The target is a Death-on-curing family protein from Cyanobacteriota.

Target sequence: MLTPKFITWDEVLDIHTDQIFSFGGSVGIRDEGLLESALAQPQVTFAGELLHPTIYEQAAAYLYHLAMNHPFIDGNKRTAFAVMDTFLRLNGYALNLTDEQAYNLVIQVVNHQISKEELIGYLQSAN

Starting minibinder sequence: MSERERAPRSKIKLLYRAVFGEGADEKISEETLERAVRIFREIAEANPADDDDAALKAFTKAFRALAELFKQ

Backbone model:
Amino acid sequence: MLTPKFITWDEVLDIHTDQIFSFGGSVGIRDEGLLESALAQPQVTFAGELLHPTIYEQAAAYLYHLAMNHPFIDGNKRTAFAVMDTFLRLNGYALNLTDEQAYNLVIQVVNHQISKEELIGYLQSAN
Amino acid sequence: MSERERAPRSKIKLLYRAVFGEGADEKISEETLERAVRIFREIAEANPADDDDAALKAFTKAFRALAELFKQ
Repeated sequence: MLTPKFITWDEVLDIHTDQIFSFGGSVGIRDEGLLESALAQPQVTFAGELLHPTIYEQAAAYLYHLAMNHPFIDGNKRTAFAVMDTFLRLNGYALNLTDEQAYNLVIQVVNHQISKEELIGYLQSAN
Repeated sequence: MSERERAPRSKIKLLYRAVFGEGADEKISEETLERAVRIFREIAEANPADDDDAALKAFTKAFRALAELFKQ
């Protein structure tokens, strides 16, 4: 039985800091509680069972909650995508998306054009 | 400014582990790591961003280019 390989707090901060350094913006956490909440979502349980039992549901939770909670001063979209994509790859999956499709997916999430459930379905079809 | 402070080494090692599996990032050669850093920096410099959406586009291009490099 394989346990999912989750992204740690320190790894998320490394991703955030590095991409701010490389692509601009103000580094830093805007709200530590919202960051903690977003990073807890992939592993959250209800009644002793995972709320997100599949890898695709957990990946969607990373993207959705990091992007929507806005826990960083800048780079929330970039960080959310990188964390989701890295999580999928660590667990044996790879998104078959062009650069433009990846961009549009993130934009659709933050503009409320795609629900978390729709995001899960999208990730499953793009493997 | 320090070149070392601008190098995205931790992110690159994490991506390398994601592509090649656990433990792979501990054995990545300095040559491979330096190539990945150079590619990432070149894409960032070639795609300067003046707003958050443009930065997202540039980042997705760079991040996925590294993933393709590591598959070779």

Nothing here rests on measurement: every structure and every effect on binding is a computed prediction.

What does F63A do to the starting design? The binder's Phe63, on helix 3, rests against Ala82 and Asp85 in a helix of the target.

Prediction: Predicted affinity is lower, and the starting design remains the incumbent, the best design so far. The mutant cannot be placed reliably on the target, so its contacts are unknown. Alanine is probably too short to reach the surface that the ring covers.

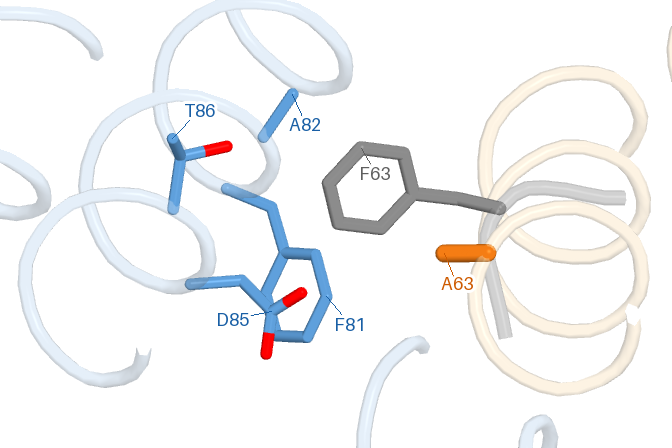
F63A, with the old side chain in gray, the new one in orange, and target residues Phe81, Ala82, Asp85 and Thr86 in blue. Dashes in these pictures mark polar contacts in a single prediction; the description keeps to bonds found in a majority of the models.

What if the same ring, lying against the target's Ala82 and Asp85, gives way to arginine in F63R?

Prediction: The calculation favors this mutant, which becomes the incumbent. Arg63 lies along the target's Phe81 and Asp85, forms a salt bridge with Asp85 and hydrogen bonds to the backbone of Leu95. Nearby, the binder's Thr60 gains a hydrogen bond to the backbone of target Asp99. A long, positive side chain seems to suit the acidic Asp85 well enough to outweigh the like charge of the target's neighboring Arg89.

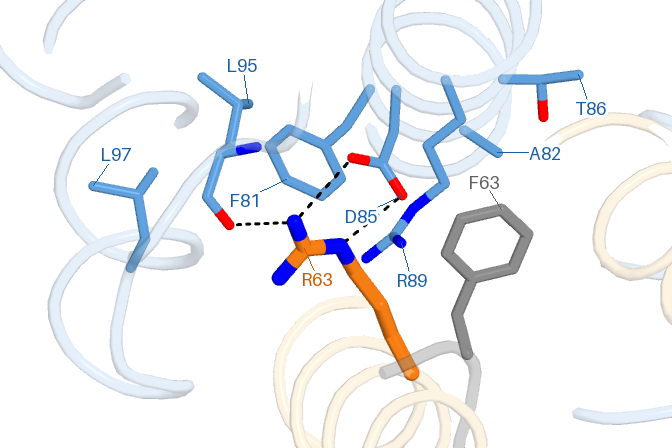
F63R among target residues including Phe81, Asp85, Arg89 and Leu95.

How does R63V fare? It puts valine in place of the binder arginine that pairs with the target's Asp85 and reaches Phe81 and the Leu95 backbone.

Prediction: Predicted binding is greatly reduced, and the incumbent keeps Arg63. No dependable model of the complex emerges. Short and uncharged, valine can supply neither the salt bridge nor the hydrogen bond, and in this background nothing appears to make up for them.

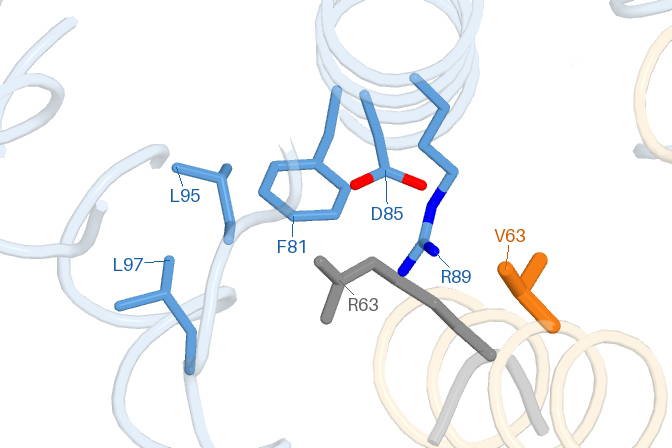
R63V beside the target's Phe81, Asp85, Arg89, Leu95 and Leu97.

The binder's Lys57, also on helix 3, leans on the target's Tyr103. What is the effect of K57R?

Prediction: Predicted binding is essentially unchanged, and the substitution is not carried forward. Arg57 meets the same tyrosine. Both side chains are long and positively charged, so they probably do much the same job here.

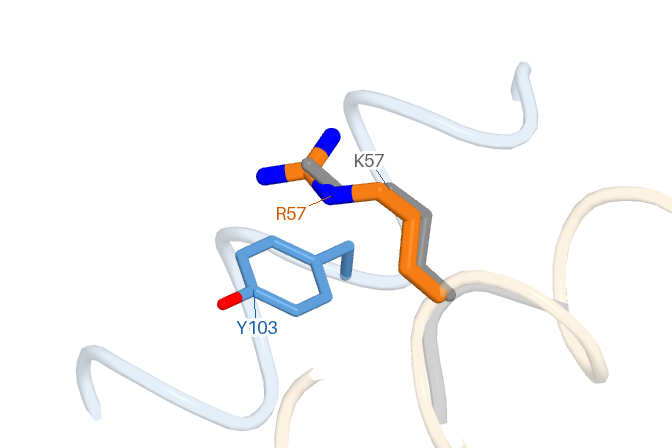
K57R next to the target's Tyr103.

What happens when R63V and A67I are made together? The binder's Arg63 has its salt bridge to target Asp85 and its hydrogen bond to the Leu95 backbone, while Ala67, a turn farther along helix 3, only grazes the target's Arg89.

Prediction: The predicted effect is positive, and the double mutant takes over as incumbent. Val63 makes scant contact with Asp85, but Ile67 settles against Arg89. On helix 1, the binder's Ala7 and Ser10 gain contacts with target Asp14. Since R63V alone does so poorly, the recovery can be credited to A67I. The larger hydrophobic side chain plausibly anchors this end of the helix on the aliphatic stem of Arg89.

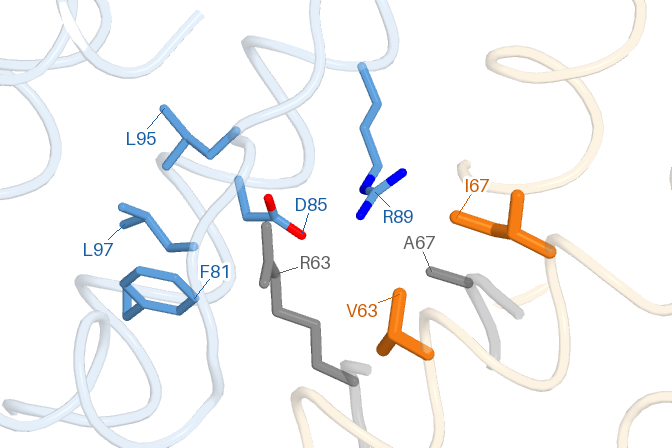
R63V and A67I, with target residues including Phe81, Asp85 and Arg89.

What comes of combining R4W with K57H? In the incumbent, Arg4 on helix 1 touches the target's Phe21, and Lys57 contacts the target's Asp99 and Tyr103 while forming a salt bridge with Glu100.

Prediction: The pair is disfavored by the calculation, and neither substitution is kept. Trp4 still meets Phe21 and His57 hydrogen bonds to Asp99, but position 57 loses Glu100 and Tyr103. The binder's Asp53 and Leu56 also let go of target Lys77. Lost charge pairing may explain the decline, though the cost cannot be assigned to either substitution alone.

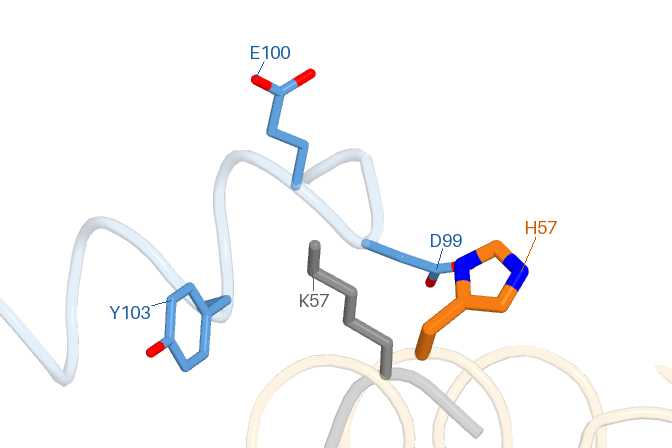
K57H with the target's Asp99, Glu100 and Tyr103.

Ala18, on the binder's helix 1, sits against the target's Arg89 and Leu90. How does the design respond to A18M?

Prediction: Predicted affinity is far lower, so Ala18 stays. The calculation finds no trustworthy bound arrangement for the mutant. A likely reason is that the two helices approach closely here, leaving room for a methyl group but not for methionine.

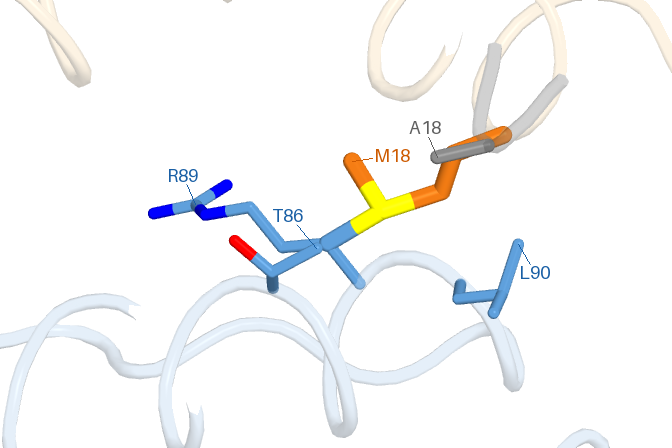
A18M beside the target's Thr86, Arg89 and Leu90.

What about A58T, at a helix 3 alanine of the binder that lies against the ring of the target's Phe23?

Prediction: This substitution is predicted to be harmful and is set aside. Thr58 still touches Phe23, but contacts earlier in the helix are lost: the binder's Asp52 no longer nestles against target Arg78, and its Asp53 and Leu56 part from target Lys77. The branched side chain may nudge helix 3 out of position, and threonine is also a poorer helix former than alanine.

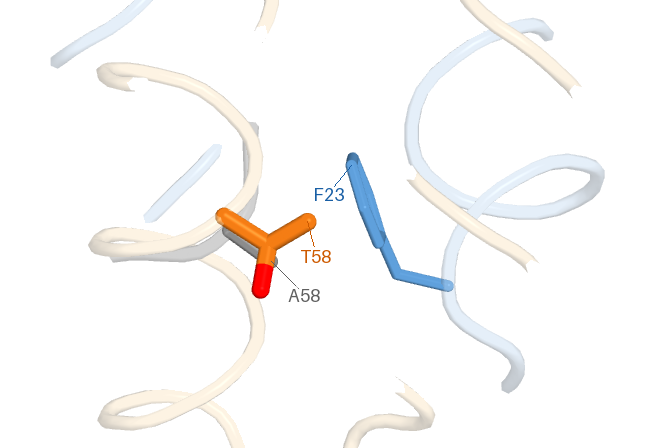
A58T next to the target's Phe23.

How do A18M and E22F behave as a pair? The binder's Ala18 adjoins the target's Arg89 and Leu90, and Glu22, in the loop after helix 1, forms a salt bridge with the target's Lys5.

Prediction: The predicted effect is strongly negative, and the incumbent stands. The mutant's position on the target is too uncertain for contacts to be read. Phenylalanine cannot keep the salt bridge, but A18M produces a large drop by itself, so this result says little about position 22.

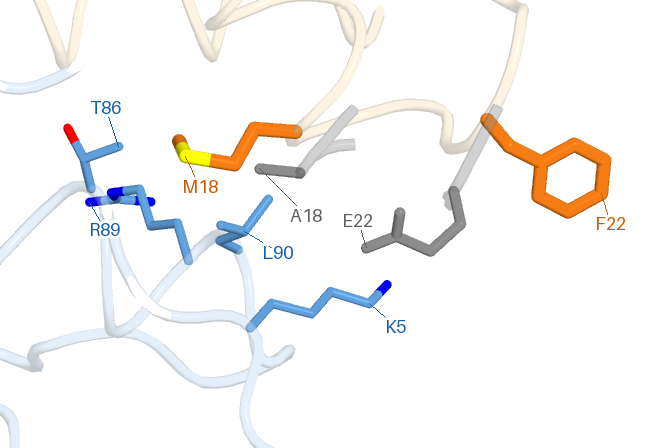
A18M and E22F, with the target's Lys5, Thr86, Arg89 and Leu90.

On helix 2, the incumbent's Phe40 just brushes the target's Asp18 and Ser22. What follows from F40Q?

Prediction: Predicted binding is improved, and Gln40 joins the incumbent. Its amide hydrogen bonds to both Asp18 and Ser22. Elsewhere, the binder's Lys11 and Leu14 gain contact with target Ile15 and Leu90, respectively, while some contacts with target Asp14 fall away. A carboxylate and a hydroxyl are probably better served by a hydrogen-bonding partner than by a nonpolar ring.

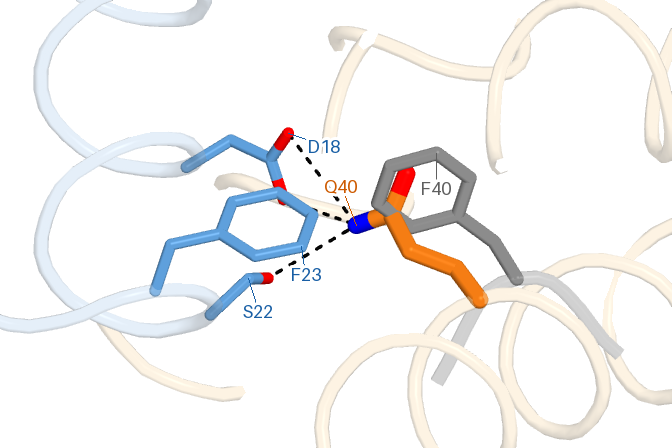
F40Q with the target's Asp18, Ser22 and Phe23.

What does P8L do on helix 1, where the binder's Pro8 has only glancing contact with the target's Asp18 and Ser22?

Prediction: It is predicted to be harmless but brings no clear gain, so Pro8 is retained. Leu8 hardly reaches Asp18. The binder's Ser10 regains a hydrogen bond to target Asp14, while other contacts, including that of binder Lys11 with target Ile15, are lost. The position seems too peripheral for a hydrophobic side chain to add much.

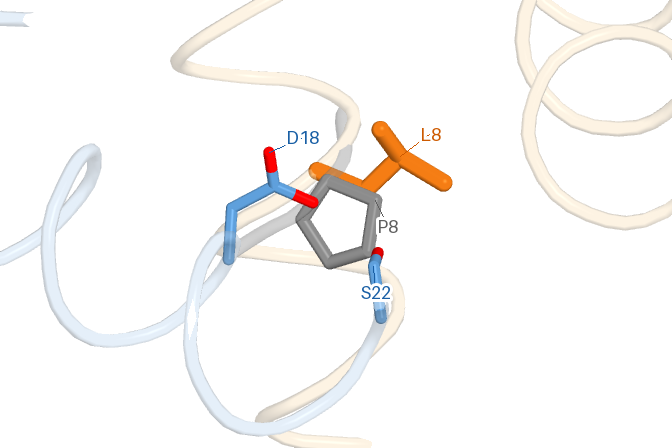
P8L near the target's Asp18 and Ser22.

The binder's Phe59, in the middle of helix 3, fits among the target's Gln19, Phe23 and Ala82. How does F59M compare?

Prediction: Predicted affinity is higher, making this mutant the incumbent. Met59 keeps those partners and also reaches the target's Arg78. The binder's Arg17 gains contact with target Leu90, though its Asp52 loses close packing with Arg78. A flexible methionine may follow the contours between the target's helices better than a rigid ring does.

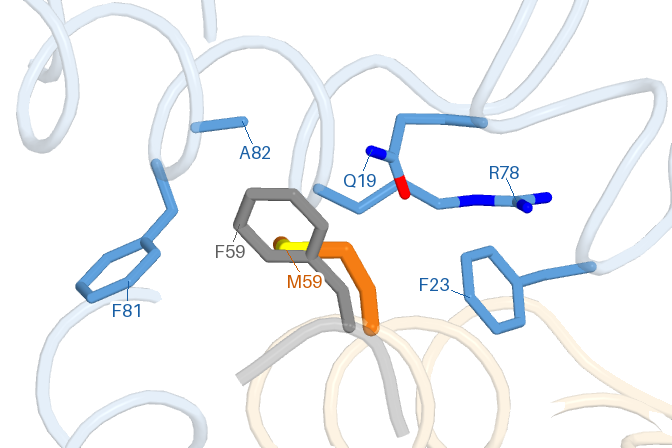
F59M among the target's Gln19, Phe23, Arg78, Phe81 and Ala82.

What is the result of R4E together with A18R? The binder's Arg4 lies on the target's Phe21 and hydrogen bonds to its backbone, while Ala18 faces the target's Arg89 and Leu90.

Prediction: The calculation strongly disfavors this mutant, and both substitutions are dropped. No credible placement on the target is found. Arginine at position 18 would bring bulk where methionine already fares badly, along with a positive charge beside Arg89. That makes A18R the likelier cause, but neither substitution is tested alone.

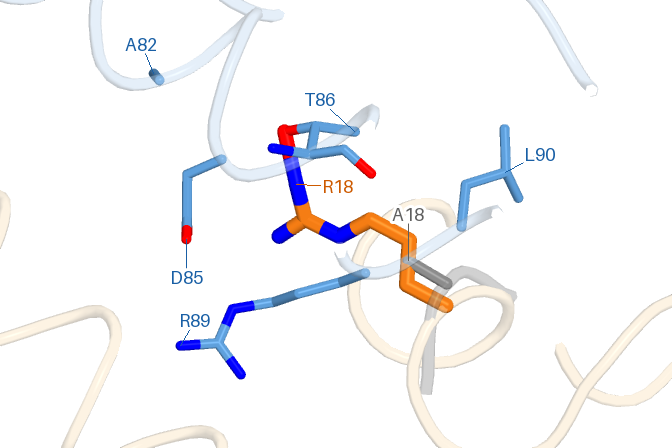
A18R with target residues including Thr86, Arg89 and Leu90.

With Gln40, Met59 and Ile67 in the binder, what does V63R do? The incumbent's Val63 is only just in touch with the target's Asp85.

Prediction: The substitution is predicted to be helpful and enters the incumbent. Arg63 restores the salt bridge with Asp85 and hydrogen bonds to the target's Thr86 and the backbone of Ala82. The gain comes despite the nearby charge of target Arg89 and the loss of the salt bridge from binder Lys57 to target Glu100. This suggests that Ile67 compensates for valine in the earlier double mutant, and that arginine suits position 63 better with or without it.

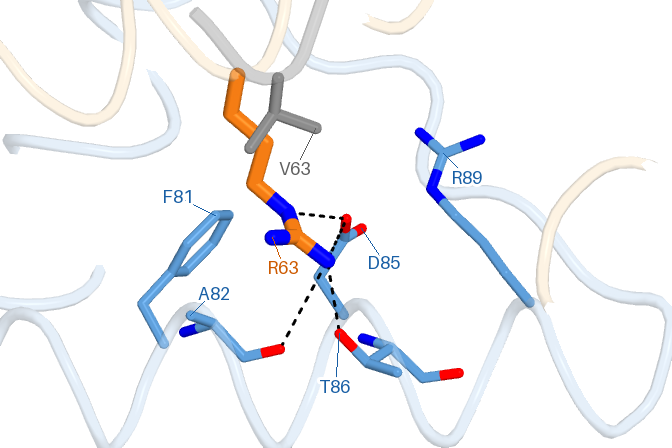
V63R among the target's Phe81, Ala82, Asp85, Thr86 and Arg89.

What if the binder's Pro8, still skimming the target's Asp18 and Ser22, takes a polar side chain through P8Q?

Prediction: Predicted affinity stays about level, and the incumbent keeps its proline. Gln8 makes fuller contact with Asp18, but the binder's Ala7 loses touch with that residue, and other small gains and losses appear to cancel. As with leucine, the side chain at this position seems to matter little.

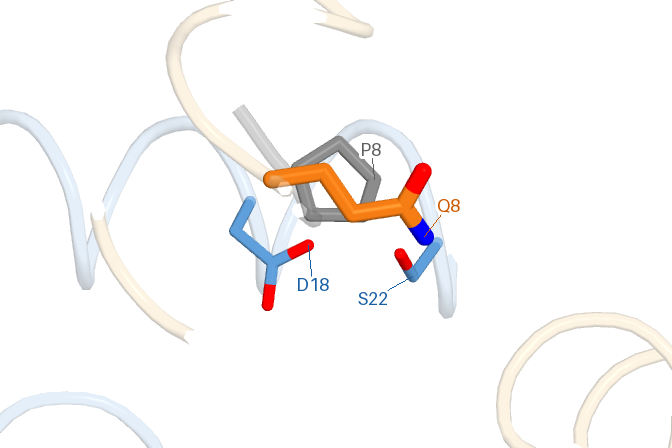
P8Q near the target's Asp18 and Ser22.

The binder's Arg64, on helix 3, rests against the target's Asp99 and forms a salt bridge with it. How does R64K fare?

Prediction: The predicted effect is roughly neutral, and Arg64 remains. Lys64 has only marginal contact with Asp99 and forms no salt bridge. The contacts do not explain why this loss costs so little.

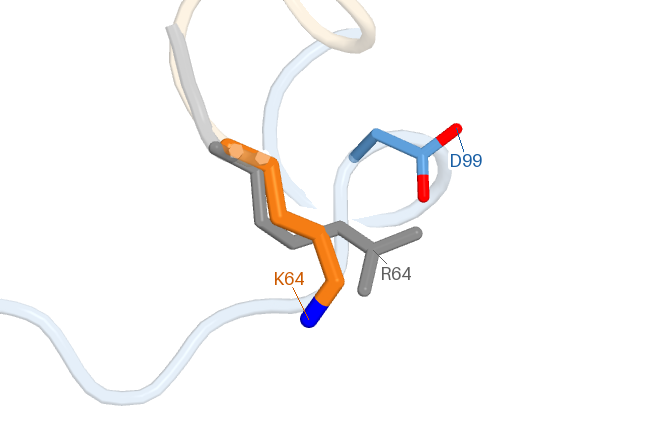
R64K beside the target's Asp99.

The best design overall carries F40Q, F59M, F63R and A67I, and the calculation favors it over the starting design by a wide margin.

Final minibinder sequence: MSERERAPRSKIKLLYRAVFGEGADEKISEETLERAVRIQREIAEANPADDDDAALKAMTKARRALIELFKQ

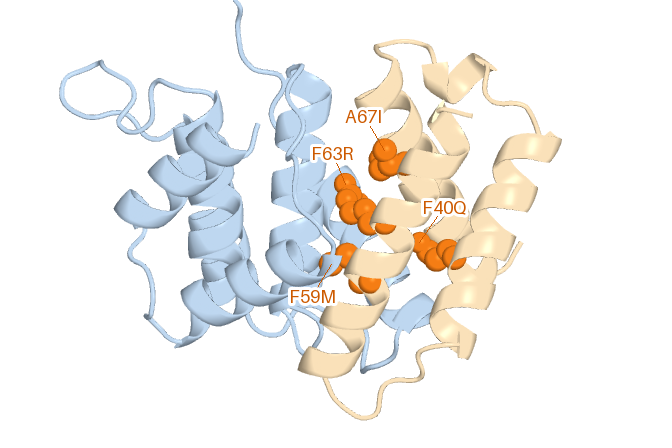
The whole final complex, with the target in pale blue, the binder in pale orange and the side chains that differ from the start as orange spheres.

What, then, does this target want from a binder?

The predictions favor an interface built largely on binder helix 3, with arginine at 63 to pair with target Asp85, isoleucine at 67 against target Arg89, and a flexible methionine at 59 among target Phe23, Arg78 and Phe81. On helix 2, they favor glutamine at 40 to hydrogen bond with target Asp18 and Ser22. The modelled interface also uses the binder's acidic Asp52 and Asp53 at the basic patch of target Lys77 and Arg78, and its Leu14 and Leu56 for hydrophobic contact, although none of these is varied.

The predictions disfavor bulk at binder position 18 and threonine at 58, where alanine does better in both cases, and a short side chain at 63, especially without Ile67. They tolerate leucine or glutamine at 8, and either lysine or arginine at 57 and 64.